# Substitutions in a minibinder against a Pedobacter single-stranded DNA-binding protein

Target, single-stranded DNA-binding protein from Pedobacter: MKNVINKVTLTGNAGTEVQIKNFTEKQKLARVSLAVNEYYKNIKGEPVKRTHWFQLVFWNEHADRALDTIKKGTRLTIEGRLQSLNYETKKGLKRQVTEIVVQTMQAINN

Starting binder: ESDEERFERLKKEAVEAAKGGISAIVTWVEDNLDELAKLSDKNLSRLYAAILSVLGNNYASIIFDLDEKIQEKKKELQ

Modelled complex:
């Protein structure tokens, strides 16, 4: 059996409220952005922050938990898998989106 | 044309476009915003489910962006 590894673990802060779509009673999807900050000192010794933005998606019962748990600013740790999509709009504009399908989530209250 | 009759007609077109892939359905939605904006929210949700049954769940997040465009068009028509 070949082992395919597609796993990411991130800690960050929710940048938006949770968006949710209910397709059927049993199928729903939530989406929220996650800000992951990197802190370091530049060559002059000055503190610098770089923010990486990731799109999180939550299916079904995970979407319900996201809605109950996540507000803008909520600090959370997630584990999930990367998923990418590429498409072109009517005007020929190419879109490339990488998102994280969340499998586990834990909110970190301060 | 009733909301359900409009839904059945648009569903057939959407499913056919979705068979052409994600770019085809995105283009089709953009070309048909006026008609899609006339659907009830209930029937829009049914339409999205039909689209996803063809595209697969990997593309589901685009529904948020497509719905935003349709909802904006609904506001314009009110």
């Amino acid at each position: 059996m070949k082992n395919v590894i597609n796993k990411v673990t991130l800690t960050g802060n929710a940048g938006t409220e949770v968006q949710i779509k209910n397709f059927t009673e049993k199928q729903k999807l939530a989406r929220v952005s996650l800000a992951v900050n990197e802190y370091y000192k530049n060559i002059k010794g000055e503190p610098v922050k770089r923010t990486h933005w990731f799109q999180l998606v939550f299916w079904n019962e995970h979407a319900d938990r996201a809605l109950d748990t996540i507000k803008k600013g909520t600090r959370l740790t997630i584990e999930g898998r990367l998923q990418s999509l590429n498409y072109e709009t009517k005007k020929g504009l190419k879109r490339q989106v990488t998102e994280i399908v969340v499998q586990t989530m834990q909110a970190i209250n301060n | 044309e009733s909301d359900e009759e409009r839904f059945e007609r648009l569903k057939k077109e959407a499913v056919e476009a979705a068979k052409g892939g994600i770019s085809a359905i995105v283009t089709w939605v953009e070309d048909n915003l006026d008609e899609l904006a006339k659907l009830s929210d209930k029937n829009l949700s049914r339409l999205y489910a039909a689209i996803l049954s063809v595209l697969g769940n990997n593309y589901a997040s685009i529904i948020f962006d497509l719905d935003e465009k349709i909802q904006e068009k609904k506001k314009e028509l009110q």

Every structure and binding outcome described here was computed, not measured.

## 1. S61->N

The binder bearing S61->N was predicted to stick to the target worse than the running best, the starting design. S61, on the binder's helix 4, had hydrogen-bonded to the target's E99. Asparagine only rested against E99 and bonded to the target's R31 instead, apparently a poor trade.

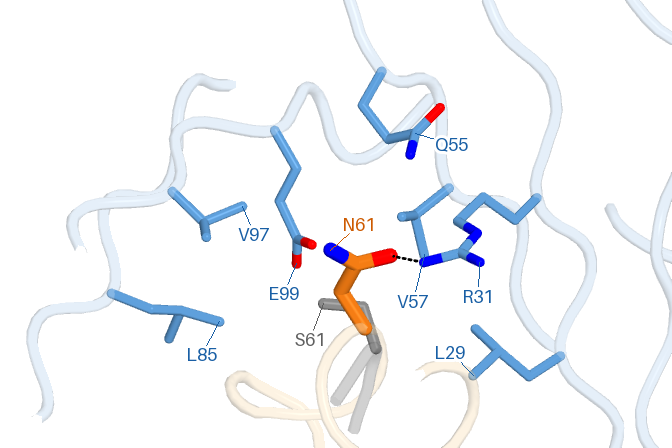
S61->N near the target's R31 and E99, with the old side chain gray, the new one orange and target residues blue. In every panel, a dashed line is a polar contact in that particular model; the text counts only contacts that most of the models share.

## 2. I62->R

With I62->R, predicted binding came out about equal to the running best, so isoleucine stayed. This helix 4 residue had lain against the target's L85 and Y87. Arginine touched Y87 and V97 and formed a salt bridge with E99, but left L85 and approached the positively charged R31. These gains and costs may have cancelled.

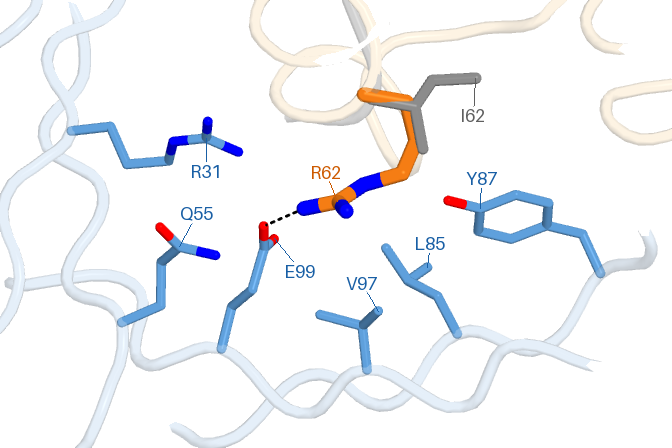
I62->R with the target's R31, L85, Y87, V97 and E99.

## 3. S61->W

Modelling S61->W suggested poorer binding than for the running best. Tryptophan spread over the target's L85, Y87, V97 and E99 but gave up the hydrogen bond to E99. Covering more surface did not seem to replace a small, well-placed hydroxyl.

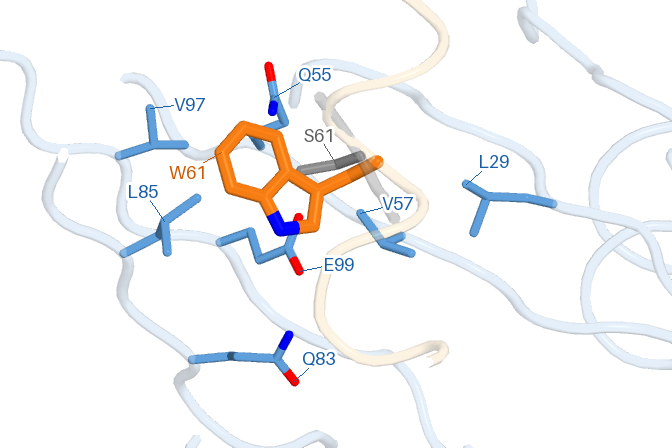
S61->W with the target's L85, V97 and E99.

## 4. F64->P

By the model's reckoning, the F64->P mutant was a far weaker binder than the running best. F64, on helix 4, had nestled against the target's Q19, I20, K21, L29, A30 and R31. The mutant could not be placed reliably, so its contacts were unknown. Proline removes the aromatic ring and tends to break helices, and either could have contributed.

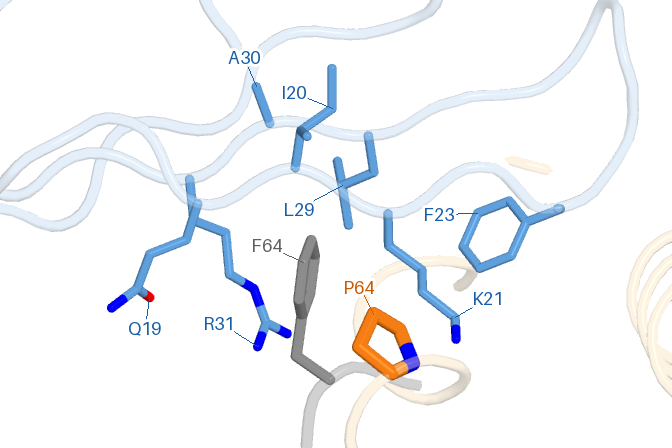
F64->P with the target's Q19, I20, K21, L29, A30 and R31.

## 5. I22->V + S61->R

With I22->V + S61->R, predicted binding weakened relative to the running best. On helix 2, valine kept isoleucine's contacts with the target's L85 and Y87. R61 touched the target's L85, V97 and E99, but lost the E99 hydrogen bond and put positive charge near R31. This matched the earlier losses at position 61, although valine's share could not be separated.

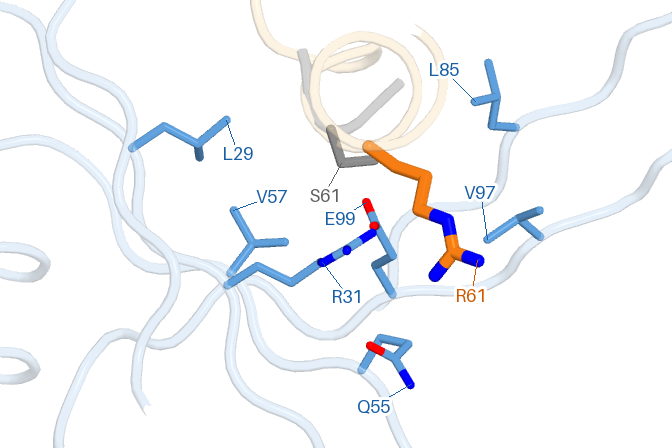
S61->R with the target's R31, L85, V97 and E99.

## 6. S45->N + F64->E

With S45->N + F64->E, the modelled association with the target seemed to deteriorate from the running best. On helix 3, S45 had only grazed the target's N22 and F23, whereas asparagine bonded to K21 and the N22 backbone and rested on F23. E64 made a salt bridge with the target's R31 but otherwise touched only K21. The new polar contacts probably could not repay the loss of the ring's broad packing, though neither substitution was tested alone.

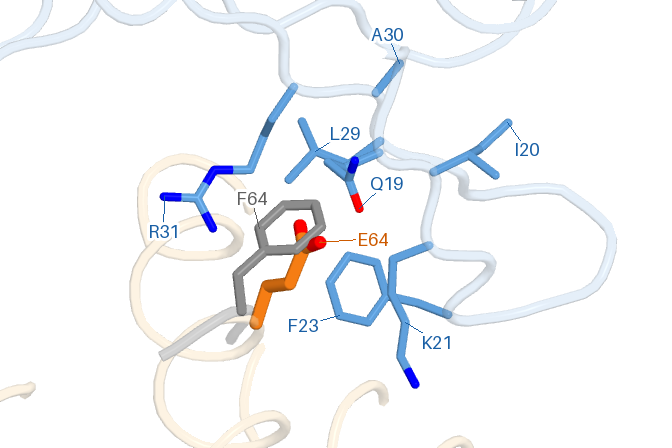
F64->E with the target's Q19, K21, L29 and R31.

## 7. Y59->N

The binder bearing Y59->N was predicted to stick better than the running best, and took its place. Both tyrosine and asparagine at this helix 4 position lay against the target's L85, so the contacts did not explain the gain.

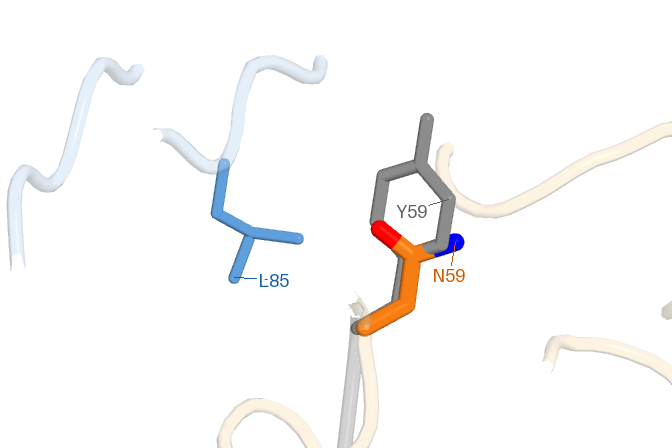
Y59->N beside the target's L85.

## 8. A49->L + N57->Q

With A49->L + N57->Q, predicted binding came out weaker than for the running best. Leucine, on helix 3, touched the target's F23 as alanine had. On helix 4, glutamine stayed against the target's W59 but lost asparagine's hydrogen bond to Q27. An extra methylene may have misplaced the amide, though leucine's bulk could also have mattered.

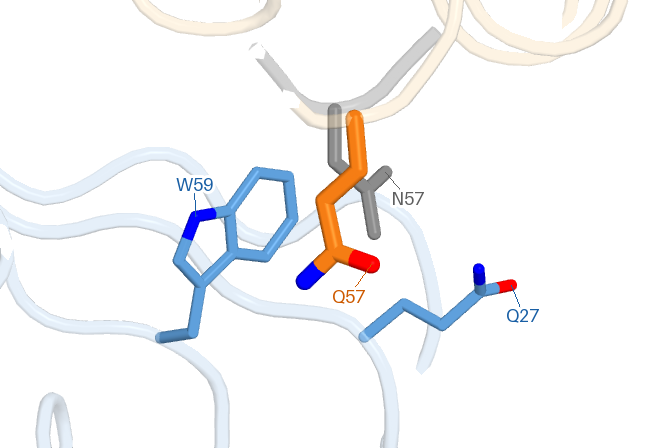
N57->Q with the target's Q27 and W59.

## 9. S23->Q

Modelling S23->Q suggested poorer binding than for the running best. Glutamine, on helix 2, kept serine's hydrogen bond to the backbone of the target's E88 and added contact with Y87. However, the binder's T27 and D31 stopped packing against the target's K90, and its N57 lost the bond to Q27. Making the same backbone bond with a longer side chain may have shifted the binder, at a cost that new contacts elsewhere did not cover.

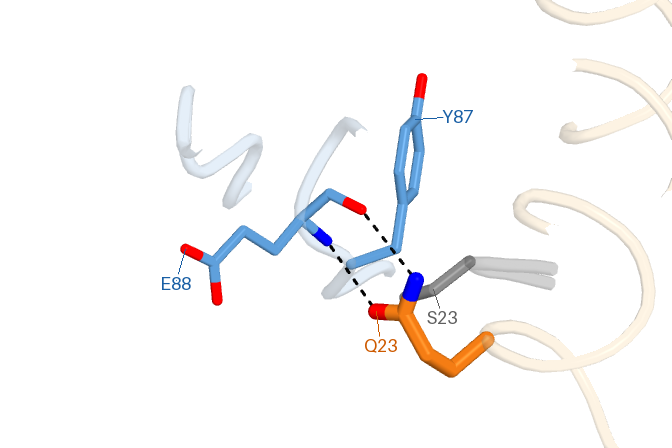
S23->Q with the target's Y87 and E88.

## 10. S23->Q + S45->A

By the model's reckoning, the S23->Q + S45->A mutant was a weaker binder than the running best. Alanine, like serine, only brushed the target's N22 and F23. Q23 again bonded to the target's E88 backbone, with the same losses at K90 and Q27. Since S23->Q alone had fared similarly, it was the likely cause.

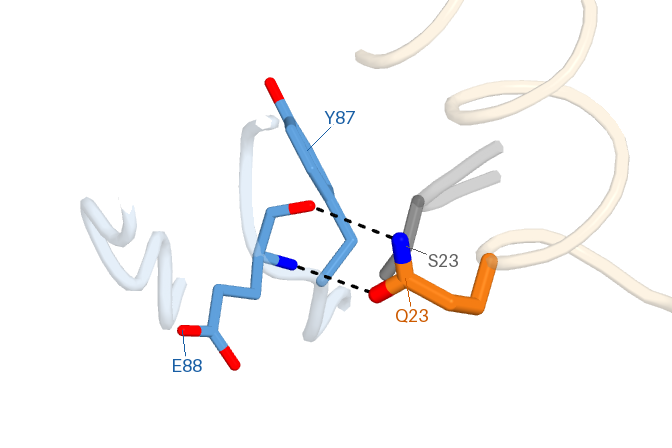
S23->Q, from the double mutant, with the target's Y87 and E88.

## 11. F64->Y

With F64->Y, predicted binding fell far below the running best. Tyrosine bonded to the backbone of the target's Q19 and L29 but no longer packed against I20 or A30. The binder's D65 also exchanged its salt bridge with the target's R31 for a hydrogen bond to Y87. Accommodating the hydroxyl probably displaced a ring that had fitted closely.

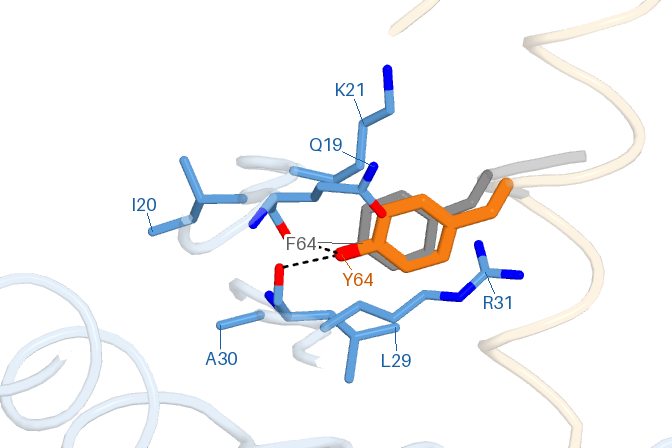
F64->Y with the target's Q19, I20, L29, A30 and R31.

## 12. I22->V + F64->Y

With I22->V + F64->Y, the modelled association seemed to deteriorate from the running best. Valine still touched the target's L85 and Y87, while tyrosine repeated its backbone bonds and the losses around it. The setback was smaller than with F64->Y alone, a difference the contacts did not account for.

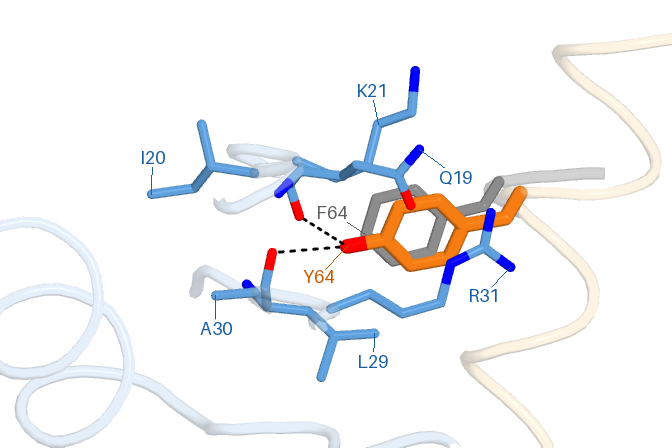
F64->Y, from the double mutant, with the target's Q19, I20, L29, A30 and R31.

## 13. S45->K + L52->F

The binder bearing S45->K + L52->F was predicted to stick better than the running best, and both substitutions were carried forward. On helix 3, L52 had touched only the target's F23, whereas phenylalanine also reached Q27 and W59. The binder's A60 gained contact with F23, and its Y48 moved from F23 to K21. K45 made no lasting contact with the target. A ring spanning two target aromatics was the more plausible source of the gain, but no mutant isolated it.

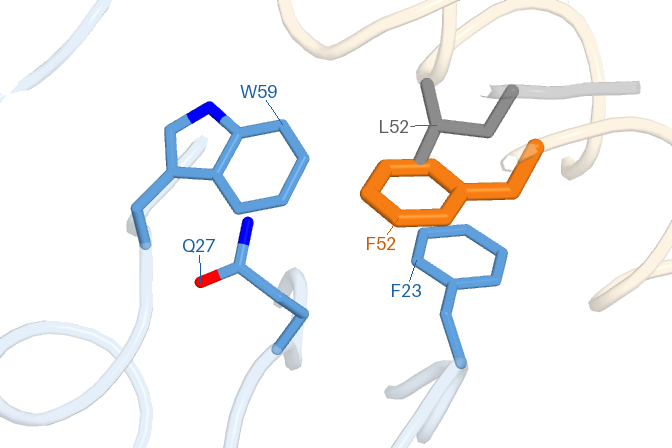
L52->F with the target's F23, Q27 and W59.

## 14. I62->F

With I62->F, predicted binding came out far weaker than for the running best. Isoleucine had sat against the target's Y87, but phenylalanine only skimmed L85 and Y87. The binder's A60 lost contact with the target's F23, and its Y48 swung back from K21 to F23. Since flexible arginine had been tolerated here, the rigid ring's shape was a likelier problem than size alone.

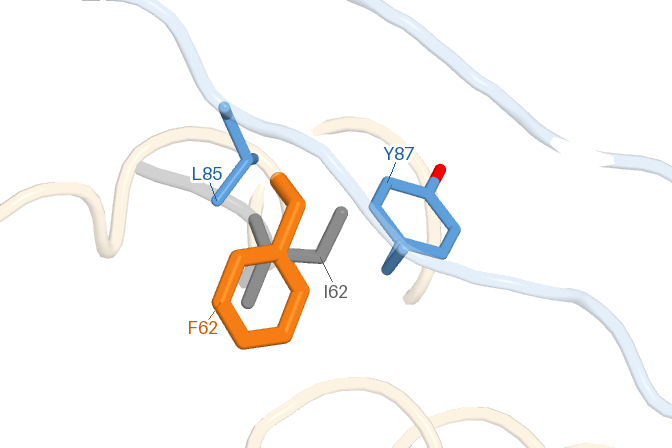
I62->F with the target's L85 and Y87.

## 15. K75->R

Modelling K75->R suggested unchanged binding, and the running best kept its lysine. Neither residue at this helix 4 position made a consistent contact with the target, and the substitution preserved the charge.

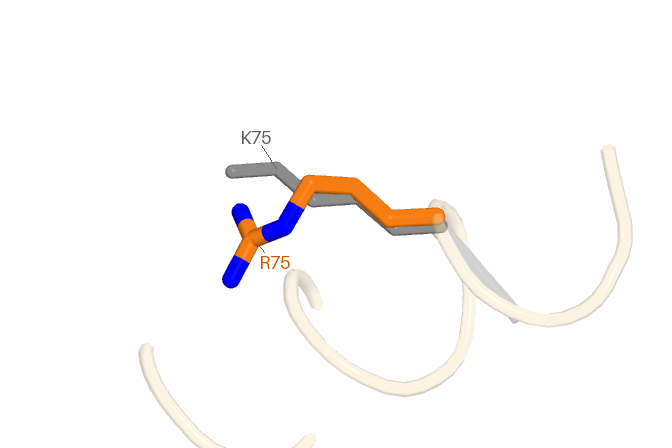
K75->R, with no target residue close enough to be drawn.

## 16. S23->E + A60->E

By the model's reckoning, the S23->E + A60->E mutant was a far weaker binder than the running best. E23 kept the bond to the target's E88 backbone and pressed against Y87 and E88, itself acidic. On helix 4, A60 had fitted against the target's F23 and W59, whereas glutamate bonded to W59 and Q83 and left F23. The binder's F52 also lost F23, and its N57 lost W59. A larger, charged residue may have disrupted this aromatic patch, but the two substitutions' effects could not be separated.

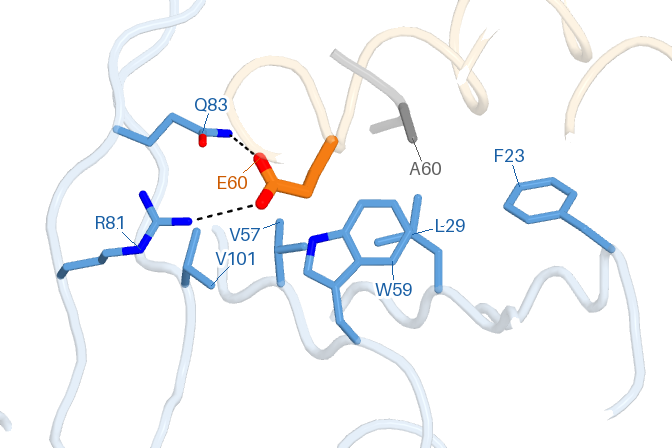
A60->E with the target's F23, W59 and Q83.

## 17. S23->Q + N57->Q

With S23->Q + N57->Q, predicted binding dropped far below the running best. Q23 kept the bond to the target's E88 backbone, but the binder's T27 and D31 again stopped packing against K90. Q57 stayed on the target's W59 without bonding to Q27, and the binder's N59 left L85. Lengthening two short polar residues may have loosened both regions at once.

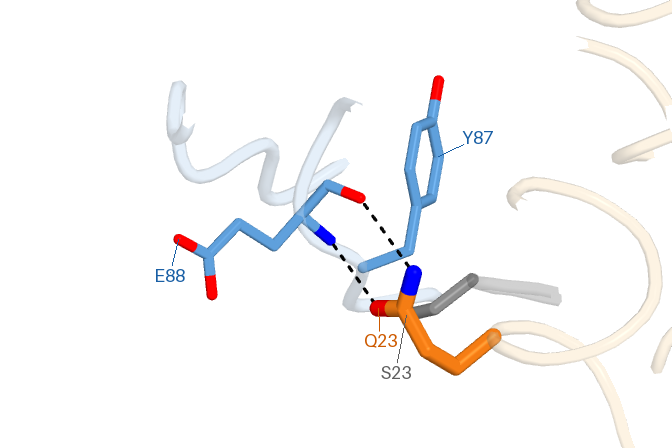
S23->Q, from the mutant also carrying N57->Q, with the target's Y87 and E88.

## The best design and what this target wants

The best design carried S45->K + L52->F + Y59->N. It was predicted to bind far better than the starting design, with a confidently modelled interface.

Final binder: ESDEERFERLKKEAVEAAKGGISAIVTWVEDNLDELAKLSDKNLKRLYAAIFSVLGNNNASIIFDLDEKIQEKKKELQ

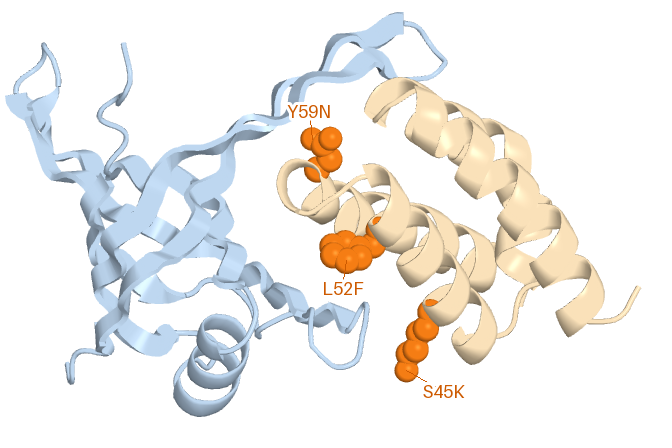
The final complex, with the target pale blue, the binder pale orange and side chains that differ from the start as orange spheres.

On the binder's helix 4, the predictions favor phenylalanine at 64, against the target's Q19 to K21 and L29 to R31. They favor short polar side chains nearby: S61 for the target's E99, N57 for Q27, and asparagine over tyrosine at 59, beside L85. Position 62, by the target's Y87, accepted isoleucine or arginine. The binder's D65, D67 and E68 formed salt bridges with the target's R31 and K21, but were never varied.

At the target's F23 and W59, the predictions favor an aromatic F52 beside a small A60, though evidence for both came from double mutants. On helix 2, they favor a short S23 bonding to the target's E88 backbone, with the binder's T27, E30 and D31 gathered around the target's K90.

The predictions argue against proline, glutamate or even tyrosine at binder position 64, a ring at 62, longer side chains at 23 and 61, and probably glutamine at 57 and glutamate at 60. New hydrogen bonds or salt bridges offered no predicted gain when they came at the expense of an existing close fit.